Target, a HEPN domain-containing protein: MPVTDKQLKRSAEGLAGEARDEAGRRSAISRVYYAAYHRCLRWERSLPAMSPARTRGGVHRQLIARLQTPDVECDSVLAERSRRLGQLLEDQFRRRVDADYHLQASLSASELDDQLSAAREVFEKCAAPNT

Starting minibinder: QNEESEEERREREYMEMMEILMILDYLLDIARELEEENGGGGSSELKEIIETLQKLSAFYFKAFEAEFN

Structure prediction before any mutation:
């Protein structure tokens, strides 16, 4: 039985609500990213065609690149939404990298709030009608 | 003493697979930044490392899709 993006979102929101220190905030930032990433993967499958974009990155960077360079079959509404989703996911990916791998840097108090705000917009835009 | 439910086990395995994919993305970011610092050409060894990491990322993503979709 697959893990759903709704389950990931709920888990991430719970972790964010329980965060009491920087370690908790870093964990929440990471979990929020996964929820947004999975939601974007599902949304991409609803598009009329997959973006032809390729990058020399891993699968996270490749999804971001595809979203930022929508296929010509996407109308202007879908194309603009795709580019916005790609930017939101890229910002969240950067915060995830900082939270997991840059332990010497201090995260600002707003990083978790910004991550949550970006993820909320991802879910809102993915749920909006494609017309 | 609670044992892990089937749902909890699948979520943990999903998160573990996602961590592998994230590590590969992070290593690829580092390798590409290193290549850029060398004037965009880099060494042939660095190019091979980037290609290998990309293939691993694609391989694990394909396994992820087969297991968790």
């Amino acid at each position: 039985m697959p893990v759903t993006d709704k389950q990931l979102k709920r888990s991430a929101e719970g972790l964010a609500g329980e965060a009491r220190d920087e370690a908790g905030r870093r964990s929440a930032i990471s979990r929020v990213y996964y929820a947004a990433y999975h939601r974007c993967l599902r949304w991409e499958r609803s598009l009329p065609a997959m973006s032809p974009a390729r990058t020399r990155g891993g699968v996270h960077r490749q999804l971001i690149a595809r979203l930022q360079t929508p296929d010509v079959e996407c109308d202007s509404v879908l194309a603009e939404r795709s580019r916005r989703l790609g930017q939101l996911l890229e910002d969240q990916f950067r915060r995830r990298v900082d939270a997991d791998y840059h332990l010497q840097a201090s995260l600002s108090a707003s990083e978790l709030d910004d991550q949550l705000s970006a993820a909320r917009e991802v879910f809102e835009k993915c749920a909006a009608p494609n017309t | 003493q609670n044992e892990e439910s089937e749902e909890e086990r699948r979520e943990r395995e999903y998160m573990e697979m996602m961590e592998i994919l994230m590590i590969l993305d992070y290593l690829l970011d580092i390798a590409r930044e290193l290549e850029e610092e060398n004037g965009g050409g880099g060494s042939s060894e660095l190019k091979e490392i980037i290609e290998t990491l990309q293939k691993l990322s694609a391989f694990y993503f394909k396994a992820f899709e087969a297991e968790f979709n």

All structures and binding effects here were computed, and none was measured.

The first candidate combined Leu28Phe and Phe61Ser in the binder, and its predicted binding outlook was strongly negative. In the starting design, Leu28 on the first helix rested against the target's Gly57, while Phe61 on the second covered the target's Leu41 and Val59. The variant could not be placed reliably on the target. Crowding at 28 and lost hydrophobic contact at 61 were both plausible causes, and the starting sequence remained the working design.

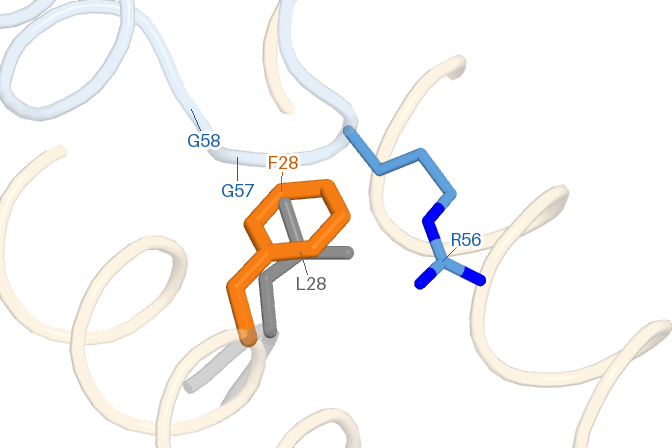
Leu28Phe beside target Arg56, Gly57 and Gly58, with the old side chain gray, the new one orange and target residues blue. In every panel, a dashed line is a polar contact in that particular model; the text counts only contacts that most of the models share.

Next came Asp25Tyr, and the computed call was far worse. Asp25 had hydrogen-bonded to the backbone of target Val59, His60 and Arg61, near the start of a helix. A small carboxylate suits the exposed backbone NH groups at such a spot. Tyrosine probably could neither fit nor replace those bonds, and no dependable complex emerged.

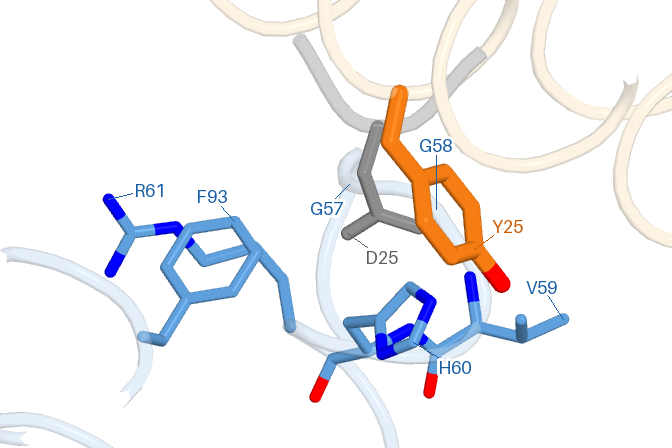
Asp25Tyr, laid onto the earlier design's pose, with target Gly57 through Arg61 and Phe93.

For Met22Phe, the direction of predicted binding was upward. Met22, on the first helix, sat among target His60, Phe93, Arg96, Val97 and Tyr101. Phenylalanine kept those neighbors and also reached target Tyr33, suggesting that a larger, rigid ring filled this aromatic pocket better. Nearby, binder Glu19 and Asp25 gained hydrogen bonds to target Tyr34 and Gly58, respectively. This candidate became the working design.

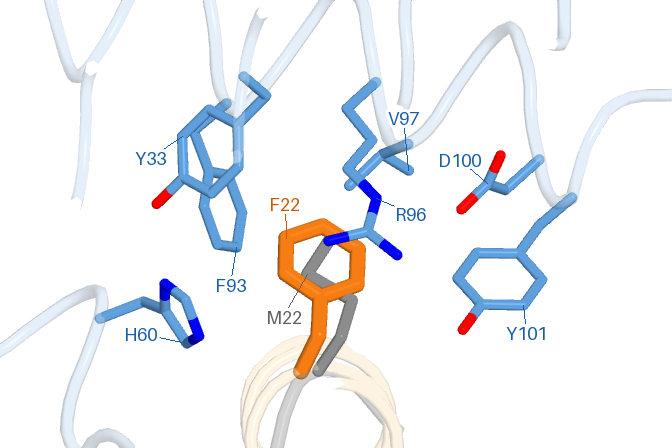
Met22Phe among target Tyr33, His60, Phe93, Arg96, Val97 and Tyr101.

Judged against the working design, the Tyr26Phe variant's modelled hold on the target was looser. Either ring lay against target Val97 and Tyr101, so the direct contacts did not explain why the hydroxyl mattered. Binder Glu19 did end up near target Asp100, a possible source of repulsion. Tyr26 stayed.

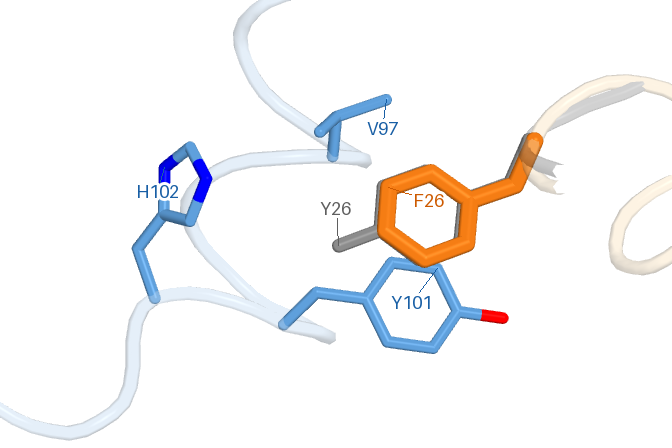
Tyr26Phe with target Val97, Tyr101 and His102.

When Arg32Phe was evaluated, it was predicted to bind about as strongly as the working design. Phenylalanine preserved the arginine's packing against target Arg56 and Gly57 but gave up its hydrogen bond to target Thr55, and a few contacts elsewhere disappeared. Covering this loop may have mattered more than the charge or that bond. With no gain, the mutation was left behind.

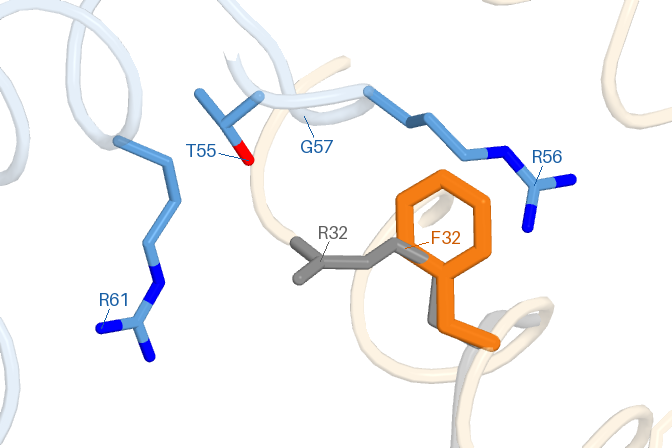
Arg32Phe with target Thr55, Arg56, Gly57 and Arg61.

Between the working design and a candidate adding only Leu28Phe, the better predicted binder was the working design, by a wide margin. Leucine had sat directly against target Gly57, and with phenylalanine there was no convincing bound arrangement. Glycine lets a helix approach closely, so there was probably little room for a ring. This mutation could therefore have sunk the first candidate by itself, leaving the effect of Phe61Ser unknown.

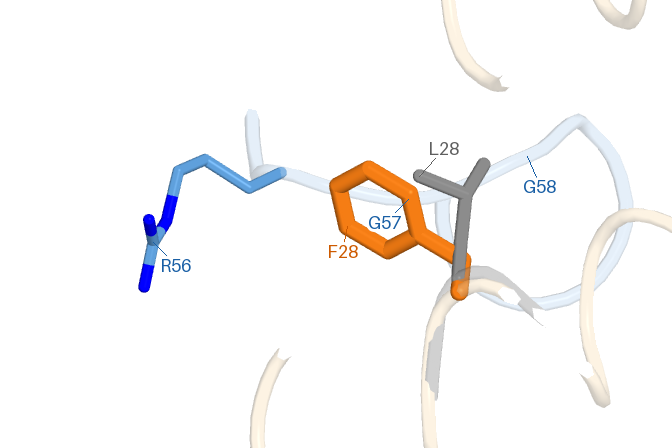
Leu28Phe next to target Arg56, Gly57 and Gly58.

Ile50Pro had a negative predicted binding outlook. Ile50, on the second helix, only grazed target Arg56, and proline made no lasting contact. Binder Arg32 also left target Thr55 and Gly57, bonding to the backbone of target Arg56 close to that residue's positive charge. Proline tends to distort helices, which may have contributed to the shift.

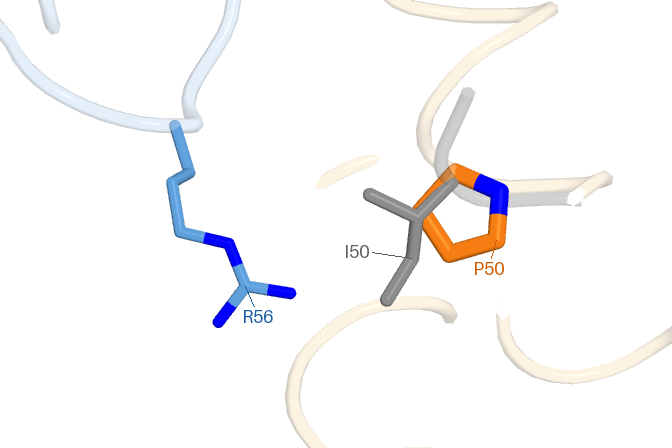
Ile50Pro with target Arg56.

For Ile50Trp, the computed call was far worse. Tryptophan made fuller contact with target Arg56, but binder Arg32 again lost target Thr55 and Gly57, and binder Asp25 lost its bond to target Gly58. Both replacements suggested that isoleucine helped seat the neighboring side chains against this loop despite its own slight contact, and it was retained.

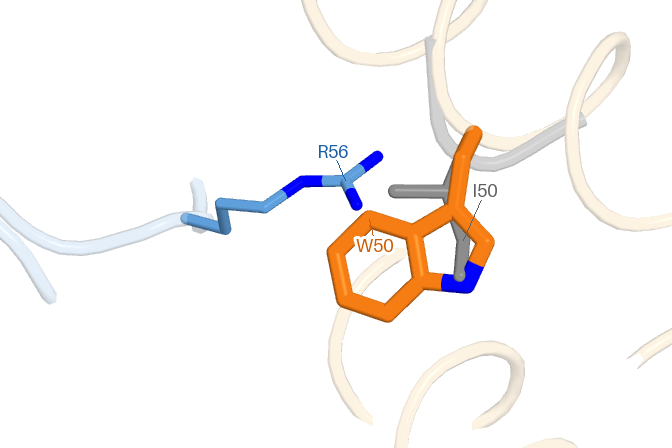
Ile50Trp with target Arg56.

With Met18Leu and Arg32Trp together, predicted binding went sharply downward. Met18 had nestled against target Tyr34, Tyr37 and His38, and Arg32 against the target's Thr55 to Gly57 loop. The variant's position on the target was uncertain. Branched leucine may have fitted the aromatic surface less well than flexible methionine, or tryptophan may have been too large where phenylalanine was tolerated. Neither was kept.

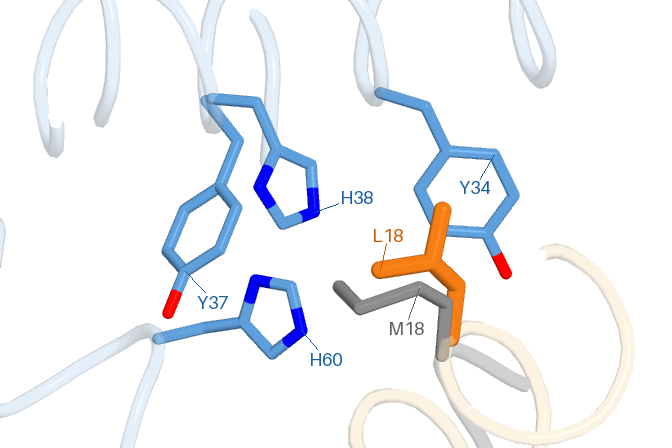
Met18Leu with target Tyr34, Tyr37, His38 and His60.

Compared with the working design, the Leu28Gln variant's expected hold was much looser. No trustworthy complex was obtained once the leucine facing target Gly57 became polar. Taken with the phenylalanine result, this pointed to a need for both leucine's shape and its nonpolar character.

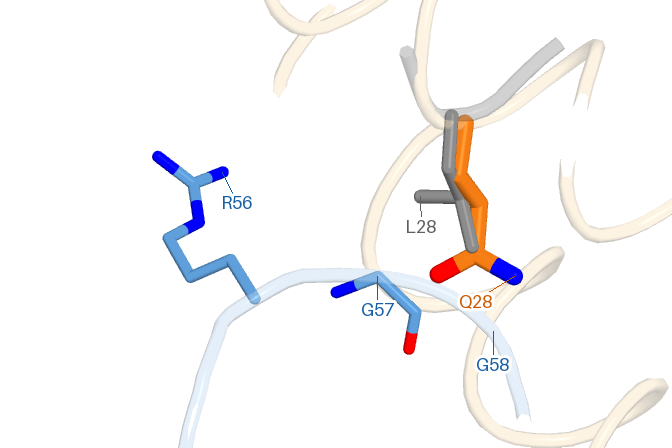
Leu28Gln beside target Arg56, Gly57 and Gly58.

Phe22Val was evaluated next and was predicted to bind far more weakly than the working design. The ring had spanned the target pocket containing Tyr33, Phe93 and Tyr101, whereas the valine variant had no well-defined binding mode. Valine was presumably too short, consistent with phenylalanine also outperforming methionine here.

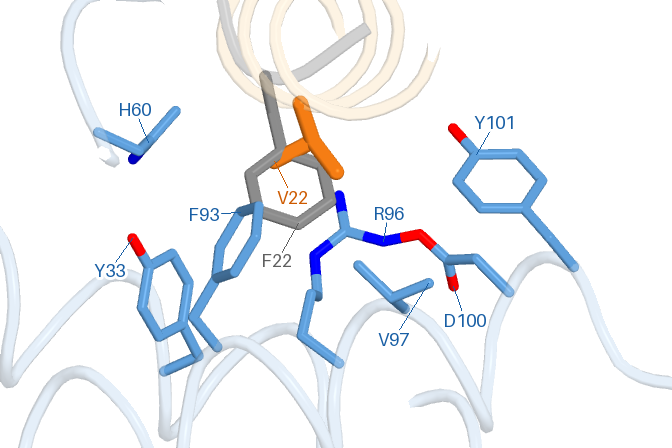
Phe22Val among target Tyr33, His60, Phe93, Arg96, Val97 and Tyr101.

Of the working design and its Met15Phe variant, the better predicted binder was the variant. Met15, on the first helix, had touched target Tyr34, while phenylalanine lay against target Leu8 and Arg31. A flat ring can pack well on both leucine and arginine, which may explain the gain. Binder Glu65 also formed a salt bridge with target Arg45. Phe15 joined Phe22 in the working design.

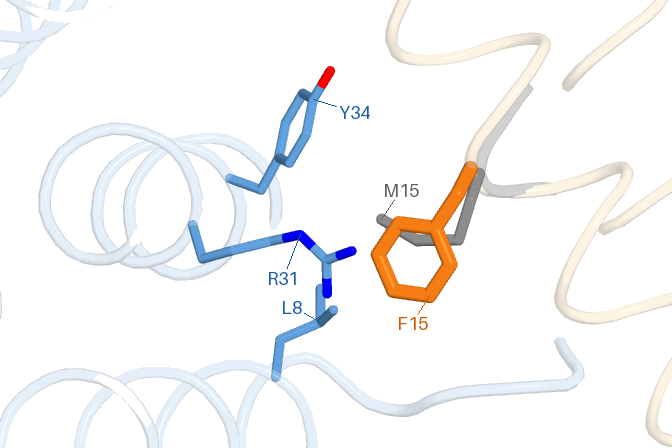
Met15Phe with target Leu8, Arg31 and Tyr34.

The pairing of Glu19Ile and Arg32Tyr had a strongly negative computed binding outlook. Glu19, on the first helix, had hydrogen-bonded to target Tyr34 and formed a salt bridge with target Arg96, albeit near the target's Asp100. Isoleucine can do neither, and the variant found no reliable placement. The earlier tolerance of a ring at 32 made Glu19Ile the likelier culprit, though it was never tested alone. Both were discarded.

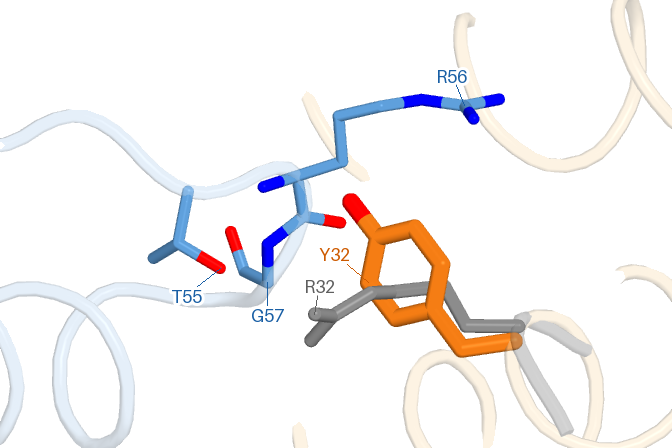
Arg32Tyr, laid onto the earlier design's pose, with target Thr55, Arg56 and Gly57.

On Ser57Asp, the predicted call was far worse. Serine on the second helix had hydrogen-bonded to the backbone of target Val59. Aspartate kept that bond and added contact with target Gly58, but binder Gln54 traded its bonds to the target backbone at Thr55 and Gly57 for bonding at Arg56. Binder Glu65 also lost its salt bridge. The larger, charged side chain apparently disturbed a close fit, so serine stayed.

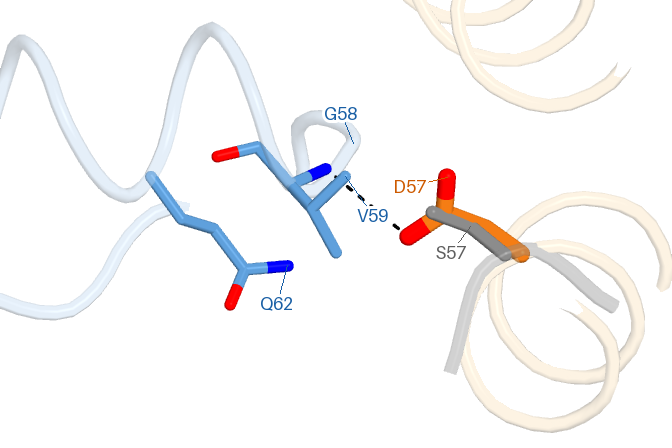
Ser57Asp with target Gly58, Val59 and Gln62.

For Phe15Leu plus Glu35Met, the direction of modelled binding was steeply downward. Leucine touched target Arg31 and Tyr34 but not Leu8, and methionine merely brushed target Arg56, where Glu35 had made a salt bridge from late in the first helix. New polar contacts from binder Glu11 to target Ser11 and Arg31 evidently did not compensate. Losing the ring, the charge pair or both could have been responsible, and the working design stood.

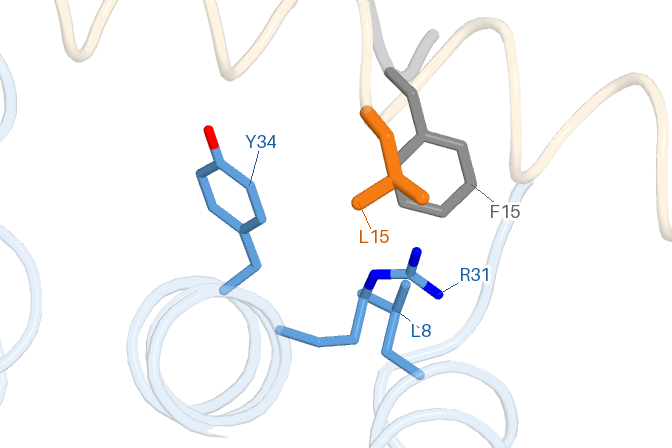
Phe15Leu with target Leu8, Arg31 and Tyr34.

Judged against the working design, the candidate carrying Ala63Ile and Asn69Met had a firmer predicted hold. Position 63, on the second helix, made no persistent target contact before or after. At the binder's tail, Asn69 had only skimmed target Met1 and Arg45, whereas methionine settled against target Leu41, Arg42 and Arg45. Binder Arg10 and Gln54 also gained bonds to the backbone of target Met1 and Arg56, respectively. Nonpolar packing on the leucine and the arginine stems was a plausible explanation, but an indirect contribution from Ile63 could not be excluded. Both were carried forward.

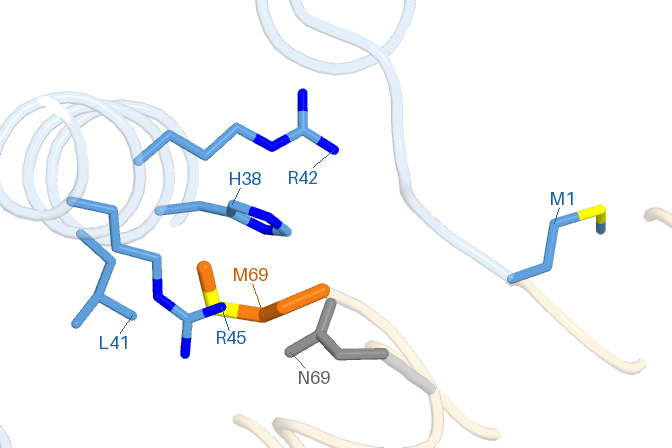
Asn69Met with target Met1, His38, Leu41, Arg42 and Arg45.

On evaluation, Gln54Tyr was predicted to bind more weakly than the working design. Glutamine had hydrogen-bonded to the backbone of target Thr55, Arg56 and Gly57, while tyrosine retained only the packing against Arg56. An amide can donate and accept hydrogen bonds in a compact space, which probably suited this loop better. Gln54 was kept.

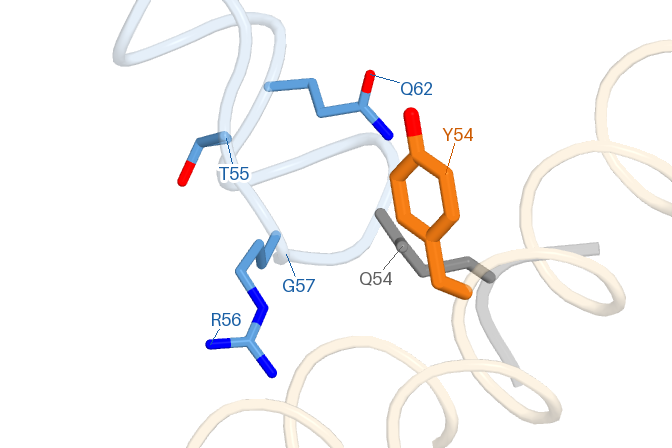
Gln54Tyr with target Thr55, Arg56, Gly57 and Gln62.

The best design overall carried Met15Phe, Met22Phe, Ala63Ile and Asn69Met, and was predicted to bind far better than the starting one. Its sequence was: QNEESEEERREREYFEMMEILFILDYLLDIARELEEENGGGGSSELKEIIETLQKLSAFYFKIFEAEFM

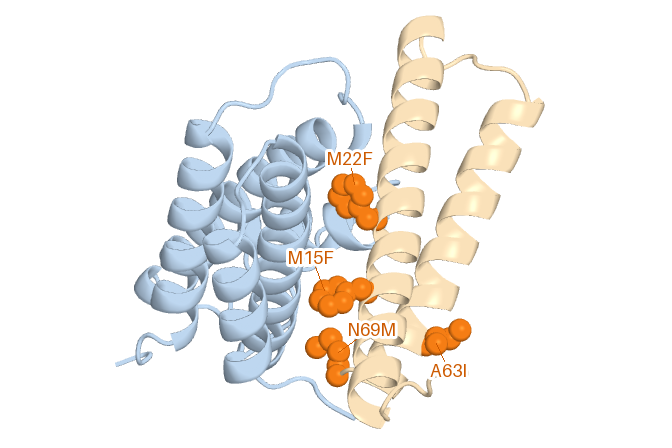
The whole final complex, with the target pale blue, the binder pale orange and side chains that differ from the start as orange spheres.

For this target, the predictions favored aromatic side chains along the binder's first helix: phenylalanine at 22 in the target pocket around Tyr33, His60 and Phe93, phenylalanine at 15 against target Arg31 (and Tyr34 in the final model), and tyrosine at 26 over target Val97 and Tyr101. Along the target's Thr55 to Arg61 stretch, they favored a close fit, with binder Asp25, Gln54 and Ser57 bonding to backbone, Leu28 supplying a modest nonpolar surface and Ile50 alongside. Binder position 32 accepted arginine or phenylalanine.

Evidence from paired mutations was less certain, but supported keeping binder Met18 and Phe61 for packing, Glu19 and Glu35 opposite target Arg96 and Arg56, and Met69 together with Ile63. The predictions argued against shrinking the side chain at 22, making 28 polar, putting proline at 50, or adding bulk at 25, 28, 50, 54 or 57, even where the larger residue gained a contact of its own.